# A minibinder on the helical face of a VapC toxin

The surface this binder covers is made of helices and the loops beside them, where a hydrophobic patch lies among polar and charged side chains. It belongs to a VapC family toxin of a type II toxin-antitoxin system from Thiotrichales. All structures and binding effects described here are calculated, and none has been measured.

Target sequence: MVAVDTNILVRFLVQDDAEQFQRAKKLLTHHDVYIPDTVMLETEWVLRFAYGLSPDAILQGFLNLLGMENVHVRDAFAVKLALDWFGQQNMDFADAWHLALSQHCGRFATFDDKLIKRAKSKSSCQPFTP

Starting binder, 81 residues: MKYLEAEIQTDDDAPRKLVNVYVVDDEGKPTYLFKQIASDVTVDQISDDEIYVKLYSRKTGRDRLFRVTLKDDKLVMELLN

Folding the sequences together gives this model.
């Protein structure tokens, strides 16, 4: 199993460099790969700010990756939940990730009123203002 | 006029294949919107705006069948099974 960094995923998804795309493709067709949680966070940021991709395009990129039989993550259930909130509830990706990873907790302390509103009735872990 | 194309890429010794389904615009510039890796891939293109993709997993022994359509200049994909 091979862990991948952000640039591997970006080259594979965007295909803006033909040579690096072919090398990333060769890696993904020959190996089981692991995507660290922090790499998924960085990938969304790069796709949004460096490439100007819409949330829907970024979501599709992640759904493509997670649909691959040989792509592994630490907690597939948490990732799916975070992507659902990102896509369906317009939740910031980092916030969706933080909350998805905290579902074993009763409450999530935050000063972000927007997060509290968007997570209402959607998360067993309830964001609140301390 | 925009249309769909599908491309299957393999390497000589790779256990898996890549399928891309993408939108080609009036300038011939492709946009890669559907990407999957599976043990085997079959593509059946019905028209310029409709493609079926079957993904076989040797790991699970199962097929996933996707219908990929171009609607209002956007790619729409649907898992059929």
């Amino acid at each position: 199993m091979v862990a991948v960094d952000t640039n591997i995923l970006v080259r594979f998804l965007v295909q803006d460099d033909a040579e690096q795309f072919q090398r990333a493709k060769k890696l993904l067709t020959h190996h089981d790969v692991y995507i660290p949680d922090t790499v998924m966070l960085e990938t969304e940021w790069v796709l949004r700010f460096a490439y100007g991709l819409s949330p829907d395009a970024i979501l599709q990129g992640f759904l493509n990756l997670l649909g691959m039989e040989n792509v592994h993550v630490r907690d597939a259930f948490a990732v799916k939940l975070a992507l659902d909130w990102f896509g369906q509830q317009n939740m910031d990706f980092a916030d969706a990730w933080h909350l998805a990873l905290s579902q074993h907790c009763g409450r999530f302390a935050t000063f972000d009123d927007k997060l509290i509103k968007r997570a209402k009735s959607k998360s067993s872990c309830q964001p609140f203002t301390p | 006029m925009k249309y769909l194309e599908a491309e299957i890429q393999t390497d000589d010794d790779a256990p898996r294949k890549l399928v891309n389904v993408y939108v080609v615009d009036d300038e011939g510039k492709p946009t890669y919107l559907f990407k999957q890796i599976a043990s085997d891939v079959t593509v059946d293109q019905i028209s310029d705006d409709e493609i079926y993709v079957k993904l076989y997993s040797r790991k699970t022994g199962r097929d996933r069948l996707f219908r990929v359509t171009l609607k209002d200049d956007k790619l729409v994909m649907e898992l059929l099974n």

The binder lays its strands across the target's Phe12, Leu13, Phe21, Leu28 and Met68, while one loop reaches toward target Thr29, His30, Asp32 and Glu69. Each trial alters the incumbent, the best design so far, and is compared with it. Changes always refer to binder residues and come in pairs, so their separate effects can only be inferred.

## The central strands and flanking loops

Trial 1 makes Gln9Asn and Lys35Asp. Gln9 hydrogen-bonds to target Gln22 and Lys25, while Lys35 lies against target Phe12, Leu13, Gln15 and Asn64. The result is a predicted loss. Asn9 still touches Lys25 but forms neither hydrogen bond, and Asp35 reaches only Asn64. A short, charged side chain probably covers the hydrophobic patch less well than lysine's long stem.

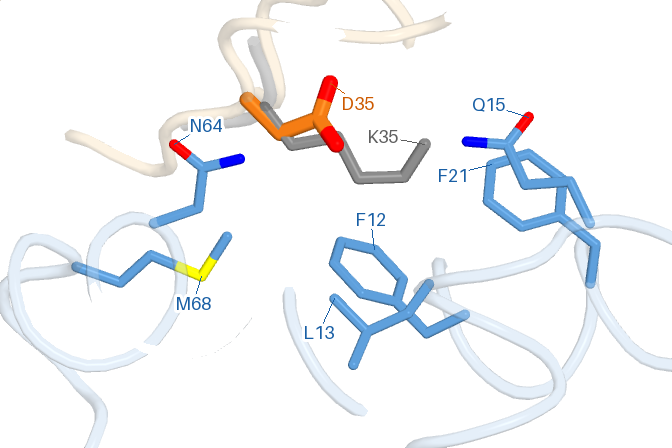
Lys35Asp near target Phe12, Leu13 and Asn64, with the old side chain gray, the new one orange and target residues blue. Dashes in these pictures mark polar contacts in a single prediction; some don't hold up in repeat predictions, and the text doesn't count them.

Trial 2 introduces Asn20Gln and Lys59Arg. Asn20 hydrogen-bonds to target Gln15, and Lys59 only grazes target Glu69 and His72. The variant comes out ahead in the prediction and becomes the incumbent. Gln20 gives up the hydrogen bond, but Arg59 forms a salt bridge with target Asp32 and bonds to the backbone of Glu69. Arginine's broad guanidinium group, able to serve both partners, is the likelier source of the gain.

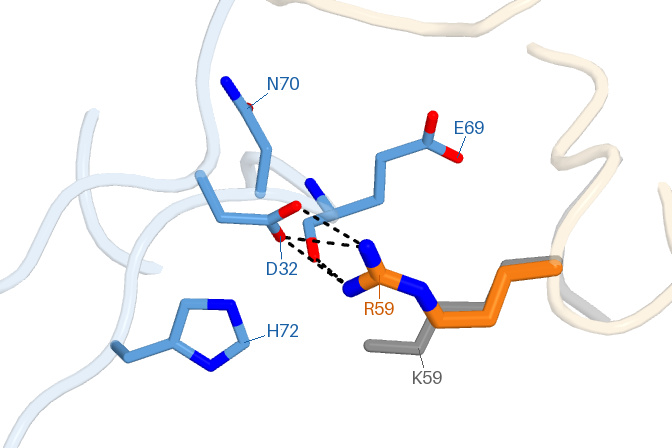
Lys59Arg beside target Asp32 and Glu69.

In trial 3, Ile37Ser replaces the residue resting on target Leu28 and Met68, and Arg59Leu replaces the partner of target Asp32 and Glu69. The predicted loss is large, and the binder can no longer be placed reliably. Removing hydrophobic cover and a charge pair together could explain this, though either might suffice.

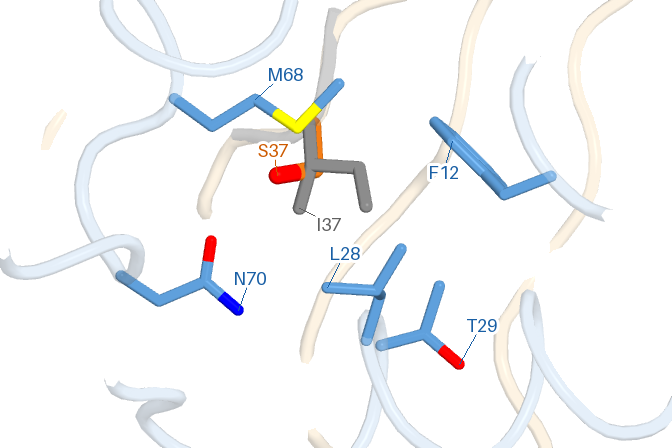
Ile37Ser near target Leu28 and Met68, overlaid on the incumbent's placement.

Trial 4 combines Arg16Gly with Ile37Leu. Arg16 lies along target Thr29 and Asn70, bonds to Thr29 backbone to backbone, and pairs with target Asp32 and Glu69; Ile37 covers target Leu28 and Met68. This design falls far behind in the prediction, with no trustworthy binding arrangement. Glycine removes a well-connected side chain and may loosen the loop, although leucine's different branching could also fit poorly.

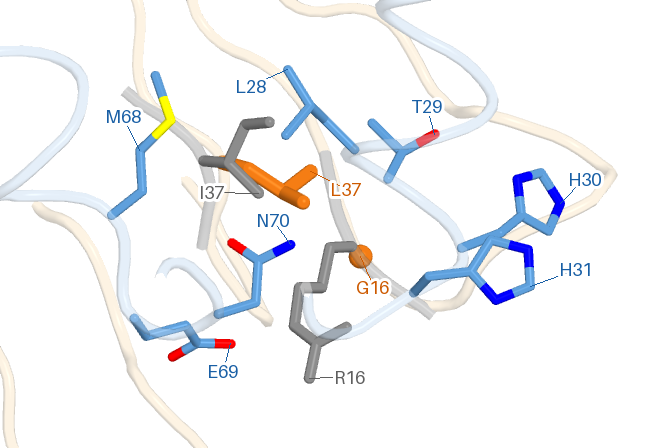
Ile37Leu and Arg16Gly near target Leu28, Thr29, Met68 and Glu69, overlaid on the incumbent's placement.

Trial 5 tests Leu33Thr and Ser39Tyr. The backbone of Leu33 hydrogen-bonds to target Asn64, and Ser39 to target Glu69. The prediction is essentially unchanged, so the incumbent stays. Thr33 bonds through its backbone to target Gln60 instead, Tyr39 finds no lasting partner, and binder Arg16 loses its salt bridge to Glu69. These links to Glu69 appear dispensable, or are offset elsewhere.

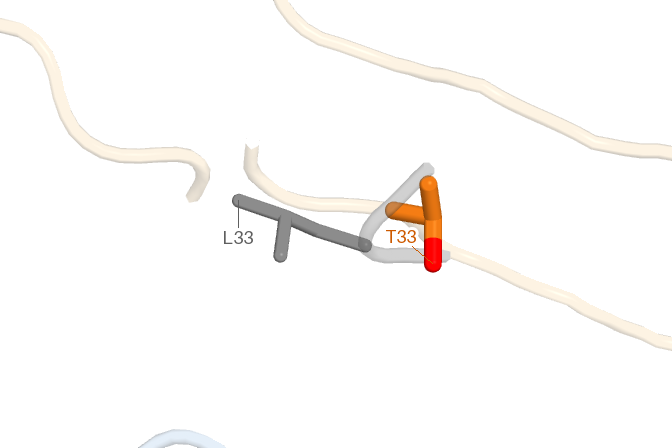
Leu33Thr, with no target residue near enough to be drawn.

Trial 6 pairs Leu18Ile with Arg59Met. Leu18 sits against target Phe12 and Lys25, and Arg59 holds target Asp32 and the Glu69 backbone. The variant underperforms badly in silico, and its position on the target becomes uncertain. Methionine offers length without charge or hydrogen-bond donors, which may be the problem, but branching close to the backbone at position 18 could also disturb the fit.

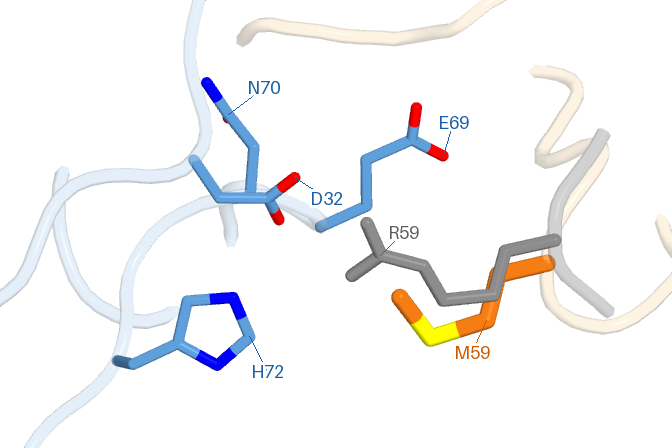
Arg59Met near target Asp32 and Glu69, overlaid on the incumbent's placement.

Trial 7 brings Leu33Arg and Lys35Met. Both original residues bond through their backbones to target Asn64, and Lys35 also lies on target Phe12 and Leu13 and hydrogen-bonds to target Gln15. A predicted gain makes this the new incumbent. Both backbone bonds survive, Arg33 leans on Gln15, and Met35 covers Phe12 and Asn64. Binder Gln20 now bonds to Gln15, and binder Leu18 regains target Phe21. Methionine plausibly supplies lysine's reach without bringing a charge to the hydrophobic patch.

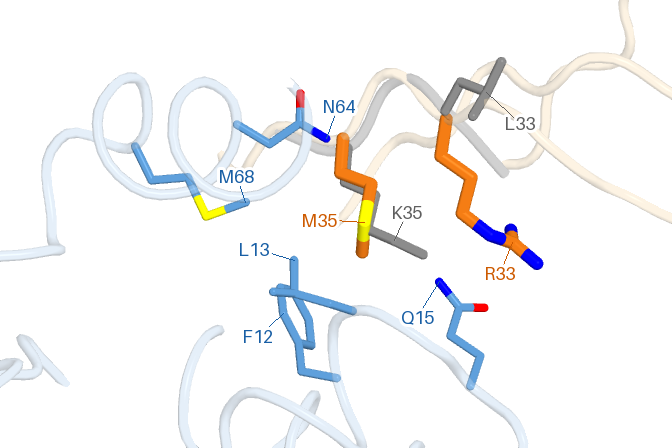
Lys35Met and Leu33Arg near target Phe12, Leu13, Gln15 and Asn64.

## The rim of the interface

Trial 8 makes Asp13His and Ser39Val. Asp13 hydrogen-bonds to target His30, whereas Ser39 now only brushes target Glu69. A large predicted loss follows, with no dependable placement of the binder. Since position 39 has already accepted tyrosine, suspicion leans toward Asp13, which may also shape its loop. These sparse contacts do not settle the cause.

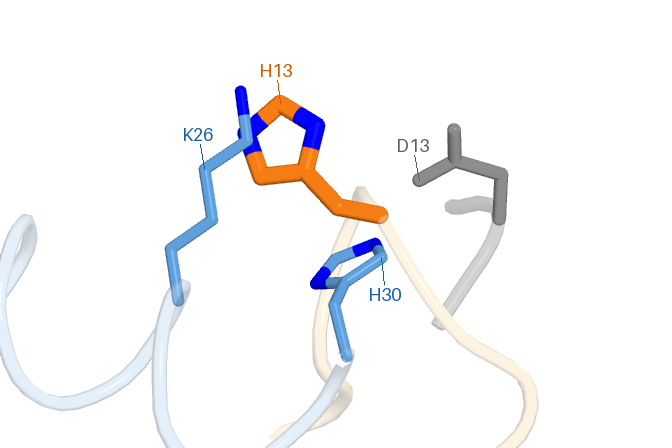
Asp13His near target Lys26 and His30, overlaid on the incumbent's placement.

The changes in trial 9 are Gln9Glu and Tyr32Thr. Gln9 hydrogen-bonds to target Lys25, and Tyr32 has shifted to lie across target Asp56, Ala57 and Gln60. The variant finishes about level in the prediction and is not kept. Glu9 forms a salt bridge with Lys25 as binder Asp11 loses its own, so one charge pair may simply replace another. Thr32 hardly reaches Gln60, suggesting that the ring's contacts are not essential.

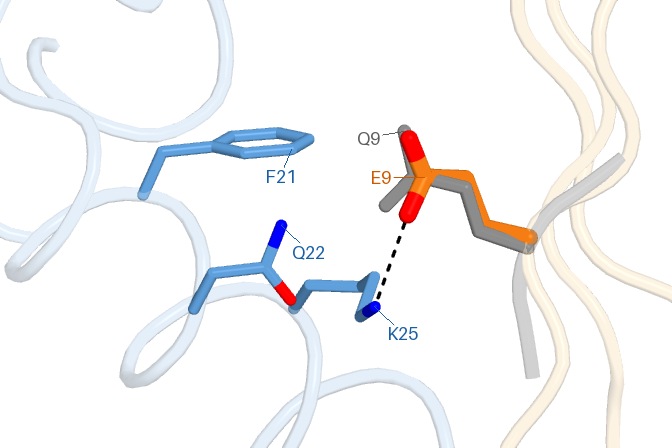
Gln9Glu beside target Phe21, Gln22 and Lys25.

Trial 10 applies Lys17Arg and Met77Tyr. Lys17 skims target Thr29, and Met77 rests against target Gln60. No clear difference emerges in silico, and the incumbent stands. Arg17 and Tyr77 reproduce the old contacts, as might be expected at peripheral positions with room for alternatives.

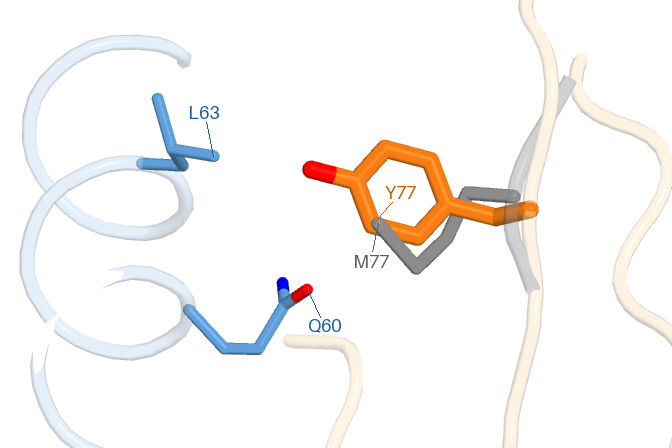
Met77Tyr near target Gln60 and Leu63.

## The stretch from target Asn64 to Glu69

Trial 11 introduces Gln36Leu and Ser57Arg. Gln36 hydrogen-bonds to the backbone of target Asn64 and touches target Gly67, while Ser57 bonds to target Glu69. The design comes out well behind in the prediction. Leu36 retains contact but cannot make the side-chain hydrogen bond. Arg57 bonds to the Gly67 backbone, while binder Arg64 loses that partner and binder Arg59 loses the Glu69 backbone. The longer side chain seems to disrupt an existing polar network.

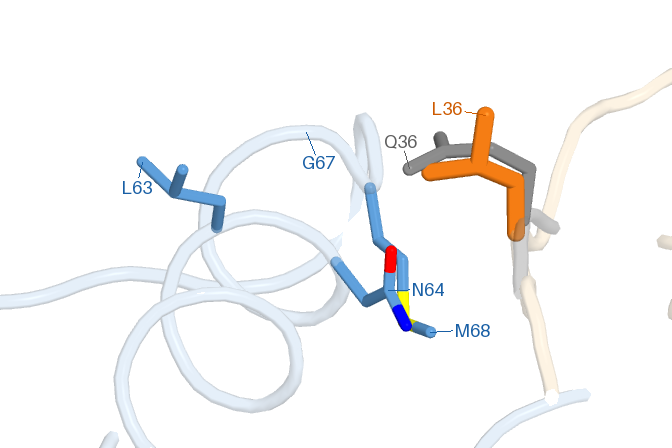
Gln36Leu beside target Asn64 and Gly67.

Trial 12 combines Met35Tyr and Arg64Gln. Met35 covers target Phe12 and Asn64, and binder Arg64 bonds to the backbone of target Gly67. The outcome is a large predicted loss. Tyr35 extends to target Leu13, Met68 and the Gly61 backbone, but its own backbone bond to Asn64 disappears, and Gln64 makes no persistent contact. Losing these backbone links may outweigh the ring's wider coverage.

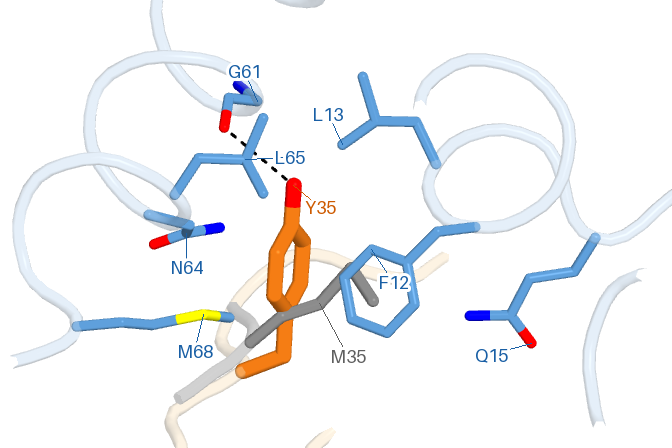
Met35Tyr among target Phe12, Leu13, Gly61, Asn64 and Met68.

In trial 13, Phe34Met changes a residue that just grazes target Gln60 and Asn64, and Met35Trp changes the one covering target Phe12 and Asn64. The variant strongly underperforms in silico. Met34 remains marginal, while Trp35 also reaches target Leu13, Leu65 and Met68. Binder positions 33, 35 and 36 all lose their hydrogen bonds to Asn64. Taken with the tyrosine result, this suggests that a bulky ring pushes the strand away, although losing Phe34 might also affect the binder's fold.

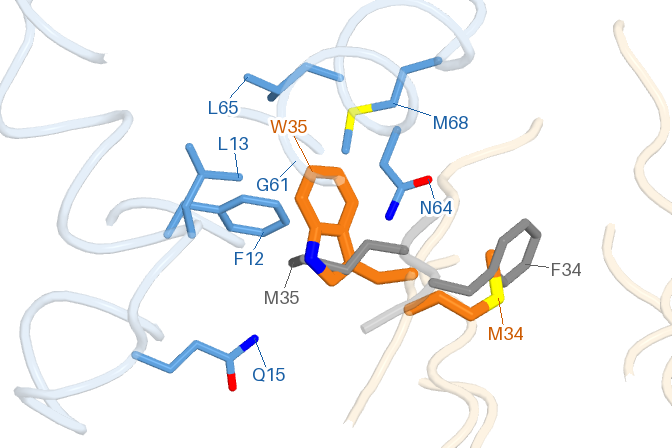
Met35Trp and Phe34Met near target Phe12, Leu13, Asn64, Leu65 and Met68.

## Around target Gln15, Phe21 and Thr29

Trial 14 tests Arg16Met and Arg33His. Arg16 lies along target Thr29 and Asn70 and pairs with target Asp32 and Glu69; Arg33 touches target Gln15 and bonds to Asn64. The prediction is roughly a tie, and neither change is kept. His33 makes only faint contacts. Met16 lacks the salt bridges but still covers Thr29 and Asn70, with a backbone bond to Thr29, so this snug fit may matter more than charge.

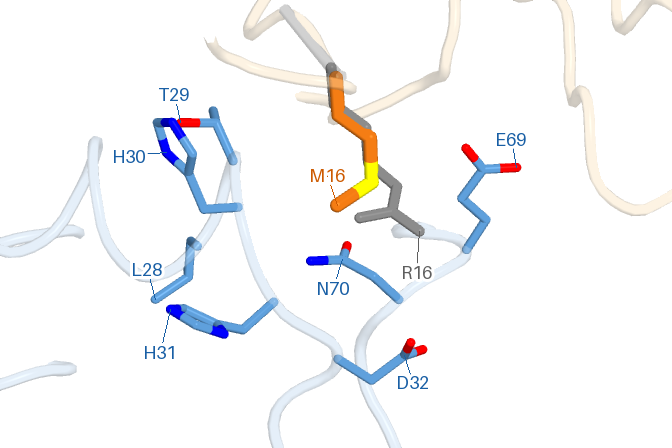
Arg16Met near target Thr29, Asp32, Glu69 and Asn70.

Trial 15 makes Gln9Leu and Tyr32Pro. Gln9 hydrogen-bonds to target Lys25, and Tyr32 spans target Asp56, Ala57 and Gln60. The variant outperforms the incumbent in silico and replaces it. Leu9 nestles against target Phe21 and Lys25, Pro32 meets target Gln15, and binder Met35 extends to target Leu13. Leucine probably suits the aromatic ring and the hydrocarbon stem of lysine, though proline may contribute by stiffening the neighbouring backbone.

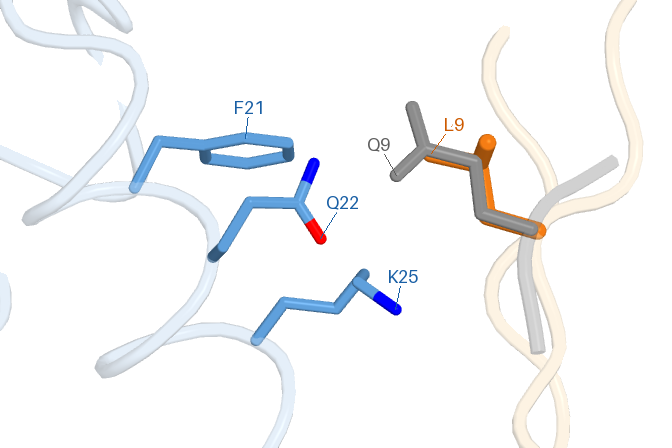
Gln9Leu beside target Phe21 and Lys25.

Trial 16 pairs Ala14Leu with Arg59Lys. Ala14 touches target His30, and Arg59 forms its salt bridge with target Asp32. This design comes out behind in the prediction. Both contacts persist with the new residues, but binder Met35 loses target Leu13, and binder Pro32 moves from target Gln15 to Ala57. A small shift of the binder may be responsible; the contacts at the changed positions do not explain the loss.

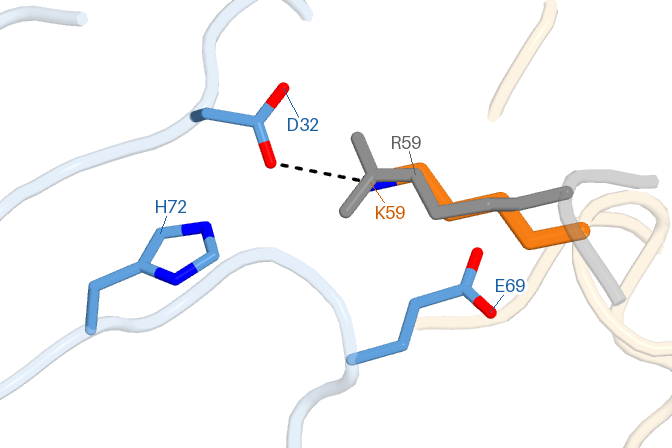
Arg59Lys near target Asp32, Glu69 and His72.

Trial 17 introduces Arg16Lys and Gln20Phe. Arg16 holds target Thr29, Asn70, Asp32 and Glu69, and Gln20 hydrogen-bonds to target Gln15. The predicted loss is large. Lys16 still touches Thr29 and Asn70 but loses both salt bridges and the backbone bond. Phe20 lies against target Phe12, Gln15 and Phe21, while binder Leu18 loses Phe21. Because methionine was tolerated at position 16, missing salt bridges alone are an unlikely cause; a displaced loop or crowding by Phe20 fits better.

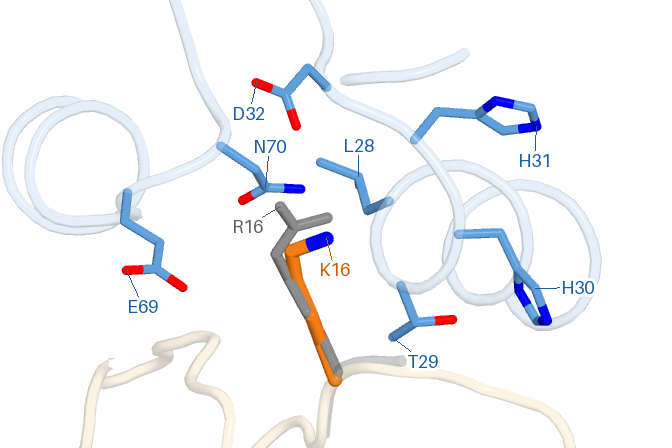
Arg16Lys near target Thr29, Asp32, Glu69 and Asn70.

## The interface as a whole

The best design comes from trial 15 and carries Gln9Leu, Asn20Gln, Tyr32Pro, Leu33Arg, Lys35Met and Lys59Arg. It comes out far ahead of the starting binder in the prediction, with a confidently modelled interface.

Final sequence: MKYLEAEILTDDDAPRKLVQVYVVDDEGKPTPRFMQIASDVTVDQISDDEIYVKLYSRRTGRDRLFRVTLKDDKLVMELLN

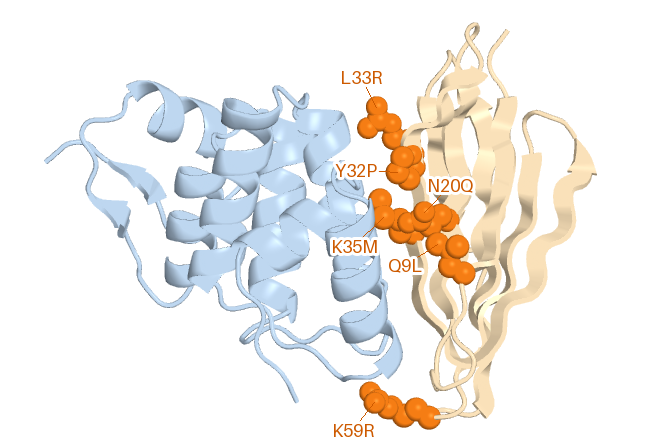
The final complex, with the target pale blue, the binder pale orange and side chains that differ from the start as orange spheres.

The predictions favor aliphatic side chains over the target's hydrophobic patch: binder Leu9 and Leu18 around target Phe21 and Lys25, Met35 over target Phe12 and Leu13, and Ile37 over target Leu28 and Met68. Position 35 appears to want a long, flexible, uncharged residue that lets binder positions 33, 35 and 36 keep their hydrogen bonds to target Asn64.

Around this patch, they favor binder Arg59 facing target Asp32, a long residue such as arginine or methionine at position 16 with the backbone close to target Thr29, and the polar links from binder Gln20, Ser57 and Arg64 to target Gln15, Glu69 and Gly67. Binder positions 17, 32, 33 and 77 seem more permissive.

With the caution that every change had a companion, the predictions argue against aspartate or large rings at position 35, nonpolar residues at 59, glycine at 16, and replacing Asp13, Leu18, Gln36 or Ile37. On this surface, a larger side chain tends not to pay when its added contacts displace existing hydrogen bonds.